Biochemist: What surface of the target does this binder cover?

Structural biologist: An exposed strand, the loop before it and the neighbouring helices of a bacterial DUF3768 domain-containing protein. The binder is a 75-residue minibinder.

Biochemist: Here is the target: MKCKTTRIRDLNDRARQSFAECRVHLTPAVRDHDSLNQILCNVQHYSSFTTDNDSYNEHDFGSFAVEDDVVFWKWDYLDLDLQYHSPDPADPNVTCRVLTIMFVDEY

And the starting binder: SLTVYLVTGDGVHAITLPDELLDEVYEKAEKGDDMTLEDNNGEEHYVNVSIDEKNKEVVIEYVDGPGYPARIKLR

Here is the predicted structure of the unmutated complex.
Amino acid sequence: MKCKTTRIRDLNDRARQSFAECRVHLTPAVRDHDSLNQILCNVQHYSSFTTDNDSYNEHDFGSFAVEDDVVFWKWDYLDLDLQYHSPDPADPNVTCRVLTIMFVDEY
Amino acid sequence: SLTVYLVTGDGVHAITLPDELLDEVYEKAEKGDDMTLEDNNGEEHYVNVSIDEKNKEVVIEYVDGPGYPARIKLR
């Protein structure tokens, strides 16, 4: 049986790597960027987790450089009505998983 | 396979195209035809596919409604 943290990590990884079972939101600056397709591909293939940047082992955010910009992506876990935090982020039946992709200076 | 991204006001829709469906995309693009693509969530998207000769790309864009076109290289 997986612990809650491992369940959250696995759900996050699956959704990020497929853009399925989630909503993917782009800031206007990212949406309009000339390298948008590369940014999206890099988010899907991101693997640069370390104990320093992923101390809870949830794979819930990350960043990478594209040319002179730093892209930042993160998960938010909302209830199905998108009003409050999810009551249980390890349970996809009560969670709307939202991936936001932005530049780090927009965070 | 090849993943294309359709970007709309409600977010990003990733479409993973196996080789057979990618072949159909190229065939329909030669004619400027409409087609339906299924995204990785199983949602259907009604698009037009066409050739952009200047940039040597297939352009995939919604027939109705707002969105950013997707582009893939010609073979």

Structural biologist: All the structures and outcomes we discuss are model predictions, untested by experiment. Each round edits the best design so far and is compared with it.

Biochemist: What does V7Q/A14L do in round 1?

Structural biologist: Binder V7, on strand 1, touches target R31; A14, on strand 2, touches target F19. The predicted loss is large, and no reliable pose emerges. Leucine may crowd F19, though either edit could be responsible.

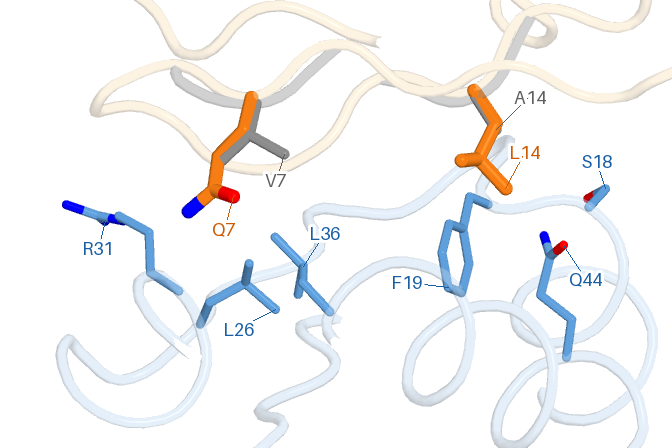
V7Q/A14L overlaid on the earlier pose, with old side chains gray, new ones orange and target residues, including F19 and R31, blue. Dashes in these pictures mark polar contacts in a single prediction; only those that persist from model to model count as bonds in the text.

Biochemist: Round 2, Y5L/G11I?

Structural biologist: Y5, on strand 1, lies against target F19, L40 and Q44, hydrogen-bonding to Q44; G11, on strand 2, grazes target V24. Predicted binding is reduced. I11 reaches target H25, but L5 loses Q44, which may outweigh that addition.

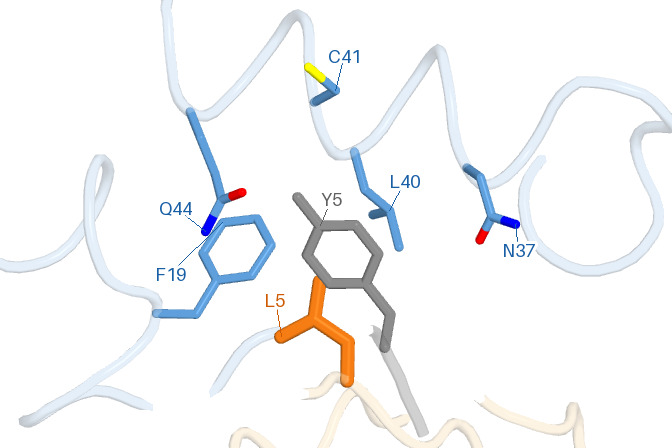
Y5L beside target F19, L40 and Q44.

Biochemist: Round 3, Y5T/A14L?

Structural biologist: Both original residues touch target F19. This variant is much less likely to bind, by the model, and lacks a dependable pose. It shares A14L with round 1, casting suspicion on leucine without isolating it.

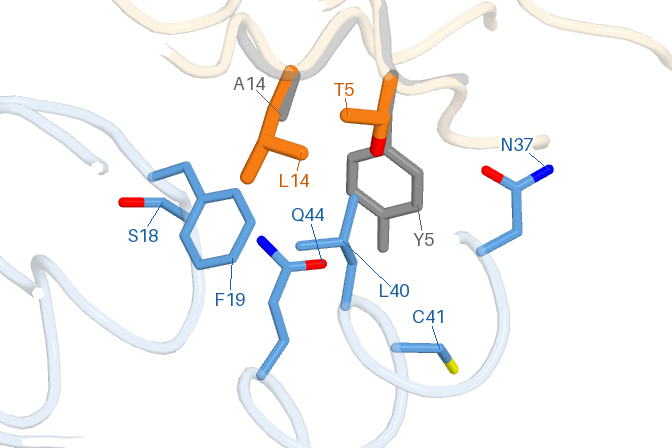
Y5T/A14L overlaid on the earlier pose, near target F19, L40 and Q44.

Biochemist: Round 4, Y68Q?

Structural biologist: The binder's loop residue Y68 rests on target R31 and hydrogen-bonds to target D32. Predicted binding is improved, and Q68 is kept. It only brushes target R31, D32 and L36, so the contacts don't explain the gain.

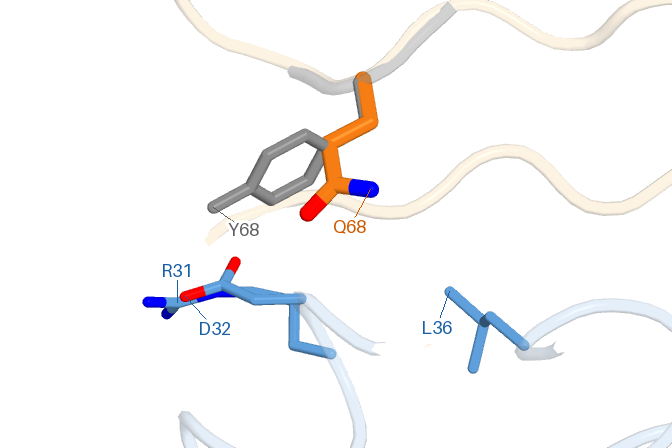
Y68Q beside target R31, D32 and L36.

Biochemist: Round 5, Y5L/Q68Y?

Structural biologist: Y5 contacts target F19, L40 and Q44, while Q68 makes those light touches. The pair underperforms badly in silico. Y68 recovers its earlier contacts and L5 again loses Q44; both edits probably contribute.

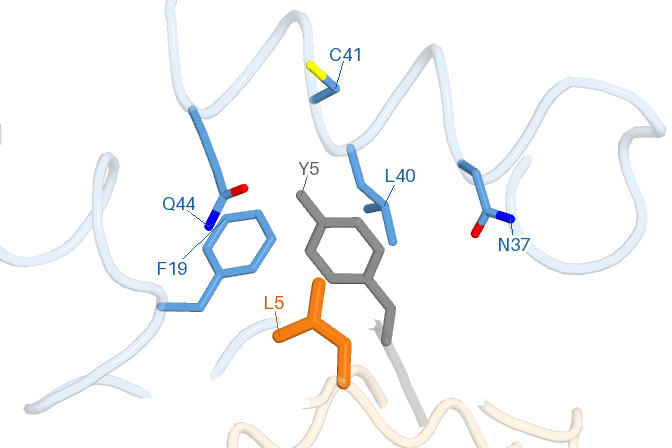
Y5L with target F19, L40 and Q44.

Biochemist: Round 6, V12I?

Structural biologist: V12, on strand 2, nestles among target F19, V24, L26 and L40, pairing its backbone with V24. Predicted binding is sharply reduced, with no convincing pose. Isoleucine adds just one carbon, suggesting that this hydrophobic pocket has no spare room.

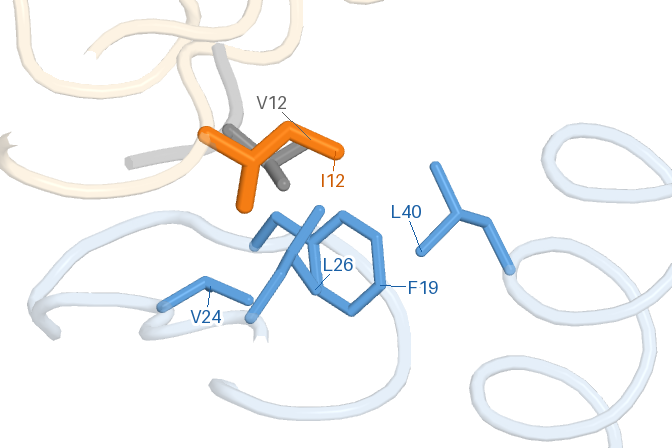
V12I among target F19, V24, L26 and L40.

Biochemist: Round 7, Y5T/V12W?

Structural biologist: Y5 and V12 both contact target F19 and L40. There is a large predicted loss, and the binder cannot be placed reliably. Tryptophan plausibly overfills the pocket, while threonine is too short to replace the ring.

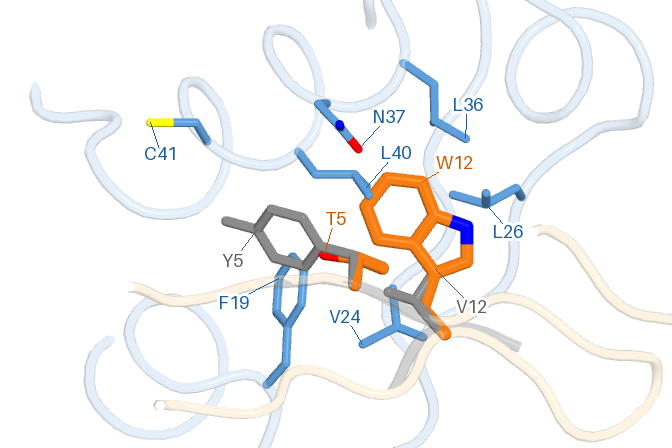
Y5T/V12W overlaid on the earlier pose, near target F19, V24, L26 and L40.

Biochemist: Round 8, Y5W/D10N?

Structural biologist: Y5 spans target F19, L40 and Q44; D10, in a binder loop, scarcely meets target V24. The variant outperforms in silico, and both edits carry forward. W5 retains tyrosine's contacts and adds target N37 and C41. N10 touches target H25 and hydrogen-bonds to target R31 and the L26 backbone. Either set of additions could help.

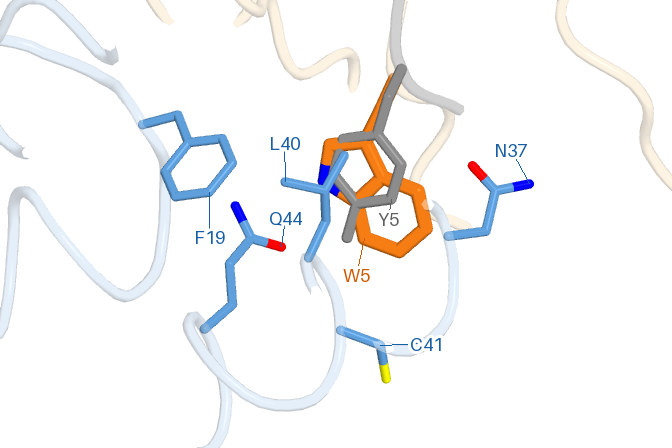
Y5W beside target F19, N37, L40, C41 and Q44.

Biochemist: Round 9, W5L/N41L?

Structural biologist: W5 covers target F19 and the adjacent helix; binder loop residue N41 touches target A20 and hydrogen-bonds to the target's E21 backbone. Predicted binding is greatly reduced. L5 retains only F19. L41 touches target E21 and R23, but its side chain cannot hydrogen-bond, so both sites probably suffer.

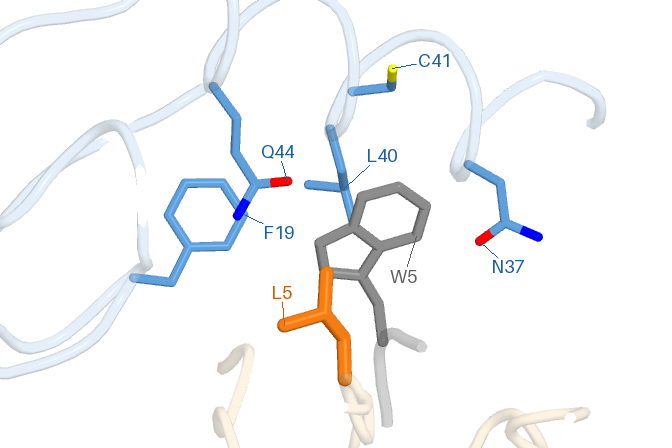
W5L near target F19, L40 and Q44.

Biochemist: Round 10, N10D/G11Y?

Structural biologist: N10 contacts target H25, L26 and R31; G11 hardly reaches target V24. This is a predicted gain, and both edits stay. D10 keeps the L26 backbone bond and forms a salt bridge with R31, while Y11 lies along target R23, V24 and H25. Charge pairing and fuller strand coverage may both contribute.

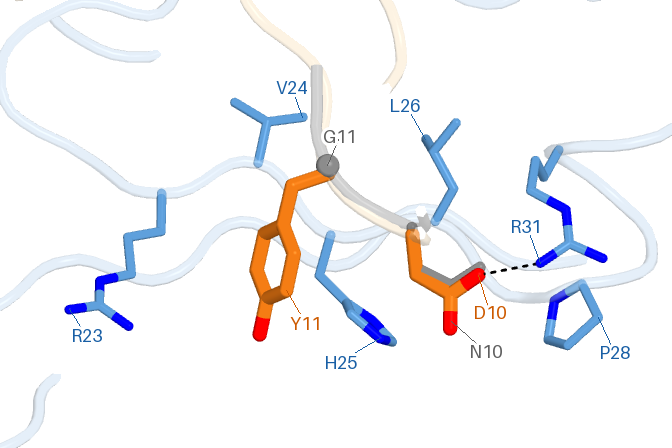
N10D/G11Y with target R23, V24, H25, L26 and R31.

Biochemist: Round 11, W5T/D10I?

Structural biologist: W5 lies on target F19 and the helix; D10 bonds to target L26 and R31. By the model, this is far less likely to bind, and its placement is uncertain. Removing both ring and charge is the likely cause.

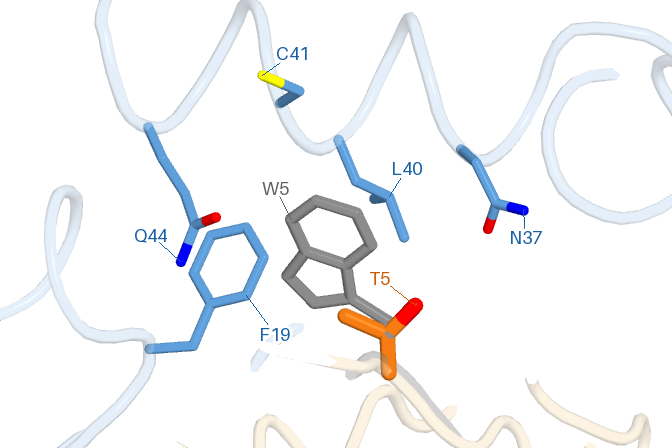
W5T near target F19, L40 and Q44.

Biochemist: Round 12, D10S/N41I?

Structural biologist: D10 pairs with target R31, and N41 now bonds to the backbone of target E21 and C22. The variant underperforms in silico. S10 still hydrogen-bonds to target L26 and R31 but lacks charge; I41 keeps only target A20. Either polar loss could matter.

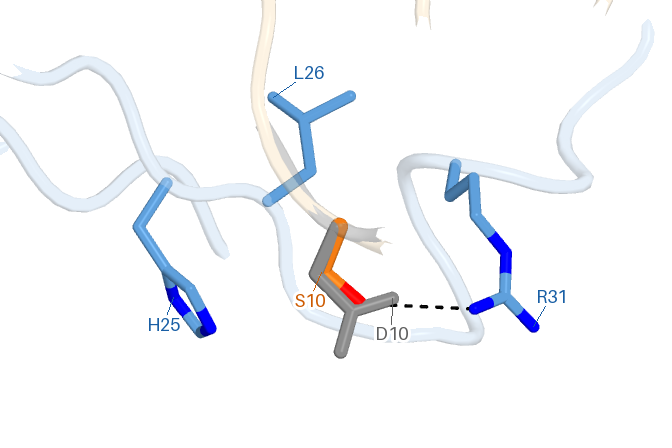
D10S beside target H25, L26 and R31.

Biochemist: Round 13, A14M/N41L?

Structural biologist: A14 touches target F19, and N41 holds the same target loop. The predicted loss is large, leaving no trustworthy pose. Crowding by methionine, loss of the amide, or both could explain it.

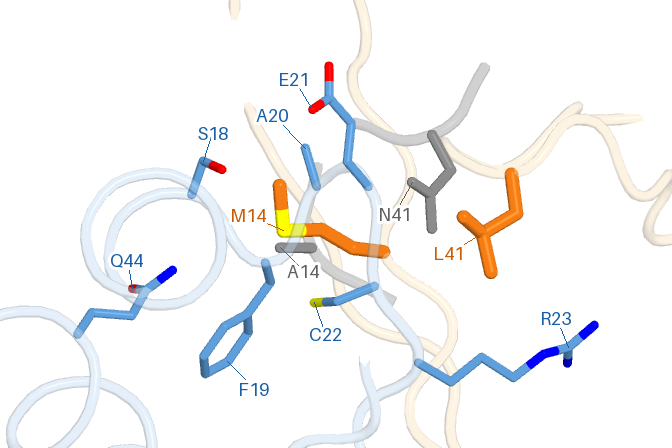
A14M/N41L near target F19, A20, E21 and C22.

Biochemist: Round 14, N41F?

Structural biologist: N41 contacts target A20, E21 and C22. Predicted binding is strongly reduced, without a credible pose. This single edit suggests that the target's exposed backbone suits a small hydrogen-bonding partner better than a bulky ring.

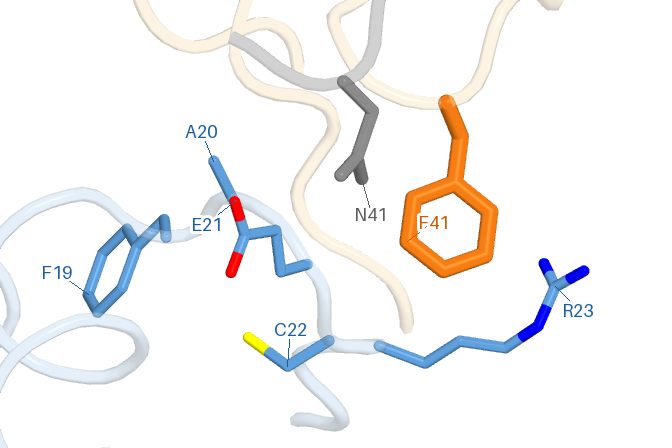
N41F beside target A20, E21 and C22.

Biochemist: Round 15, W5Q/D10M?

Structural biologist: W5 spans target F19 and the helix; D10 pairs with target R31. The variant underperforms heavily in silico. Q5 keeps F19 and the hydrogen bond to target Q44, while M10 touches target T27, P28 and R31. These apparently cannot replace broad aromatic packing and a salt bridge.

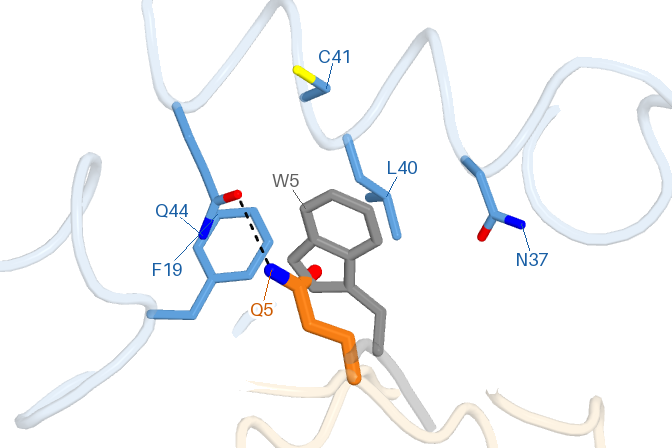
W5Q with target F19, L40 and Q44.

Biochemist: Round 16, W5Y/E61S?

Structural biologist: W5 touches target F19, N37, L40, C41 and Q44; E61, on binder strand 5, has no consistent target contact. Predicted binding is improved, and both edits are kept. Y5 gives up N37 and C41, and S61 gains no steady contact, so the interface offers no explanation.

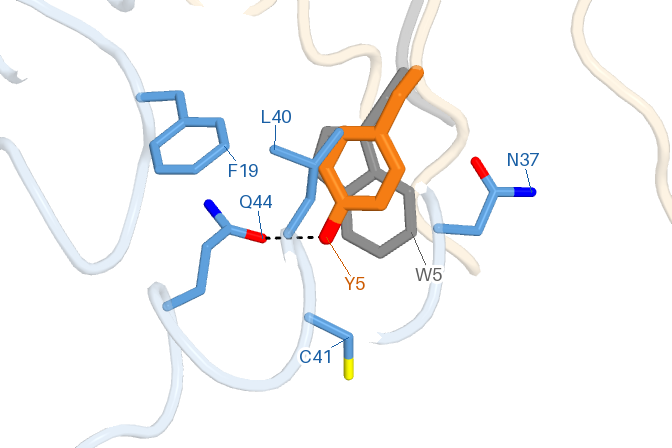
W5Y beside target F19, N37, L40, C41 and Q44.

Biochemist: Round 17, Y11G/V12I?

Structural biologist: Y11 covers target R23 to H25, and V12 fills the hydrophobic pocket. A large predicted loss follows, with no reliable placement. V12I did as much alone, so the cost of Y11G is unclear.

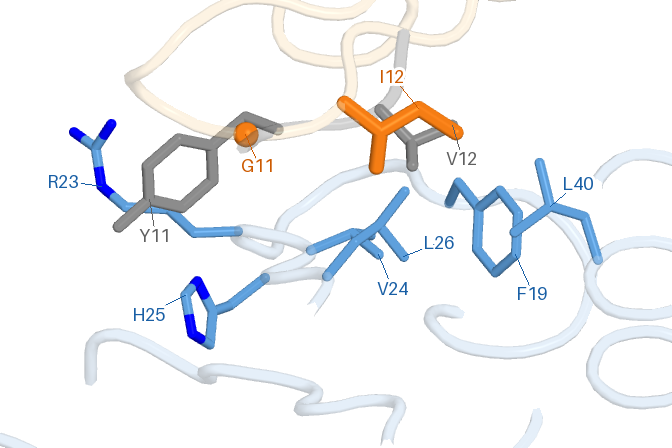
Y11G/V12I near target F19, R23, V24, H25 and L26.

Biochemist: Round 18, Y5T/N40T?

Structural biologist: Y5 meets target F19, L40 and Q44; binder loop residue N40 hydrogen-bonds to the backbone of target S18. Predicted binding is greatly reduced. T5 merely grazes F19, and T40 trades its bond for contact with target A20. The missing ring probably matters, although neither edit is isolated.

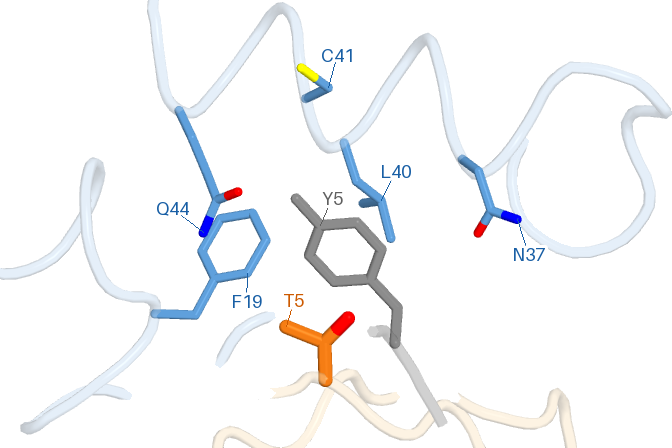
Y5T beside target F19, L40 and Q44.

Biochemist: Round 19, H45L?

Structural biologist: H45, on binder strand 4, has no lasting target contact. The variant is much less likely to bind, by the model. L45 has none either, and binder Q68 loses its packing against target R31. That hardly explains so large an effect; the binder's own fold may be disturbed.

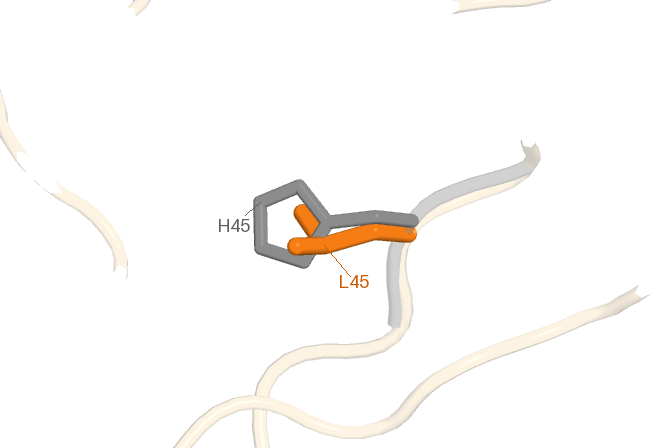
H45L, with no target residue near enough to draw.

Biochemist: Which design is best overall?

Structural biologist: The one from round 16, which differs from the start by G11Y/E61S/Y68Q and far outperforms it in silico: SLTVYLVTGDYVHAITLPDELLDEVYEKAEKGDDMTLEDNNGEEHYVNVSIDEKNKEVVISYVDGPGQPARIKLR

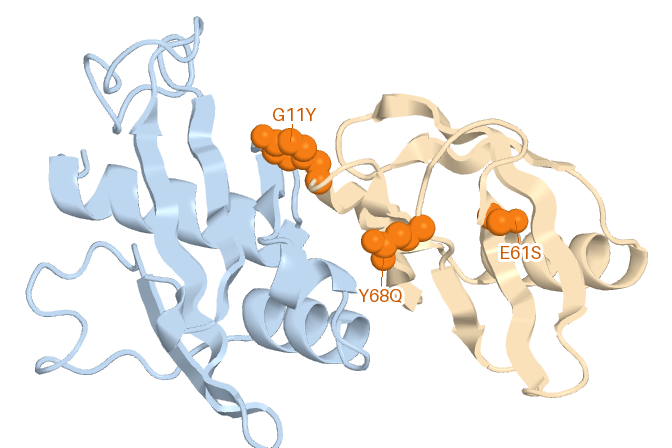
The final complex, with the target pale blue, the binder pale orange and side chains differing from the start as orange spheres.

Biochemist: So what does this target want from a binder?

Structural biologist: The predictions favor a binder strand paired with the target's at V24, with valine at binder position 12 fitting the pocket of target F19, V24, L26 and L40. Beside it, they favor tyrosine or tryptophan at 5, covering target F19 and L40 and hydrogen-bonding to Q44.

Around that core, the preferred design has aspartate at 10 for target R31, tyrosine at 11 over the target strand, asparagines at 40 and 41 for the target loop's backbone, and glutamine rather than tyrosine at 68.

The predictions argue against enlarging V12, putting phenylalanine at 41 or replacing H45 with leucine. Non-aromatic residues at 5, larger ones at 14 and aliphatic ones at 10 or 41 also look unfavorable, though that evidence comes only from paired edits.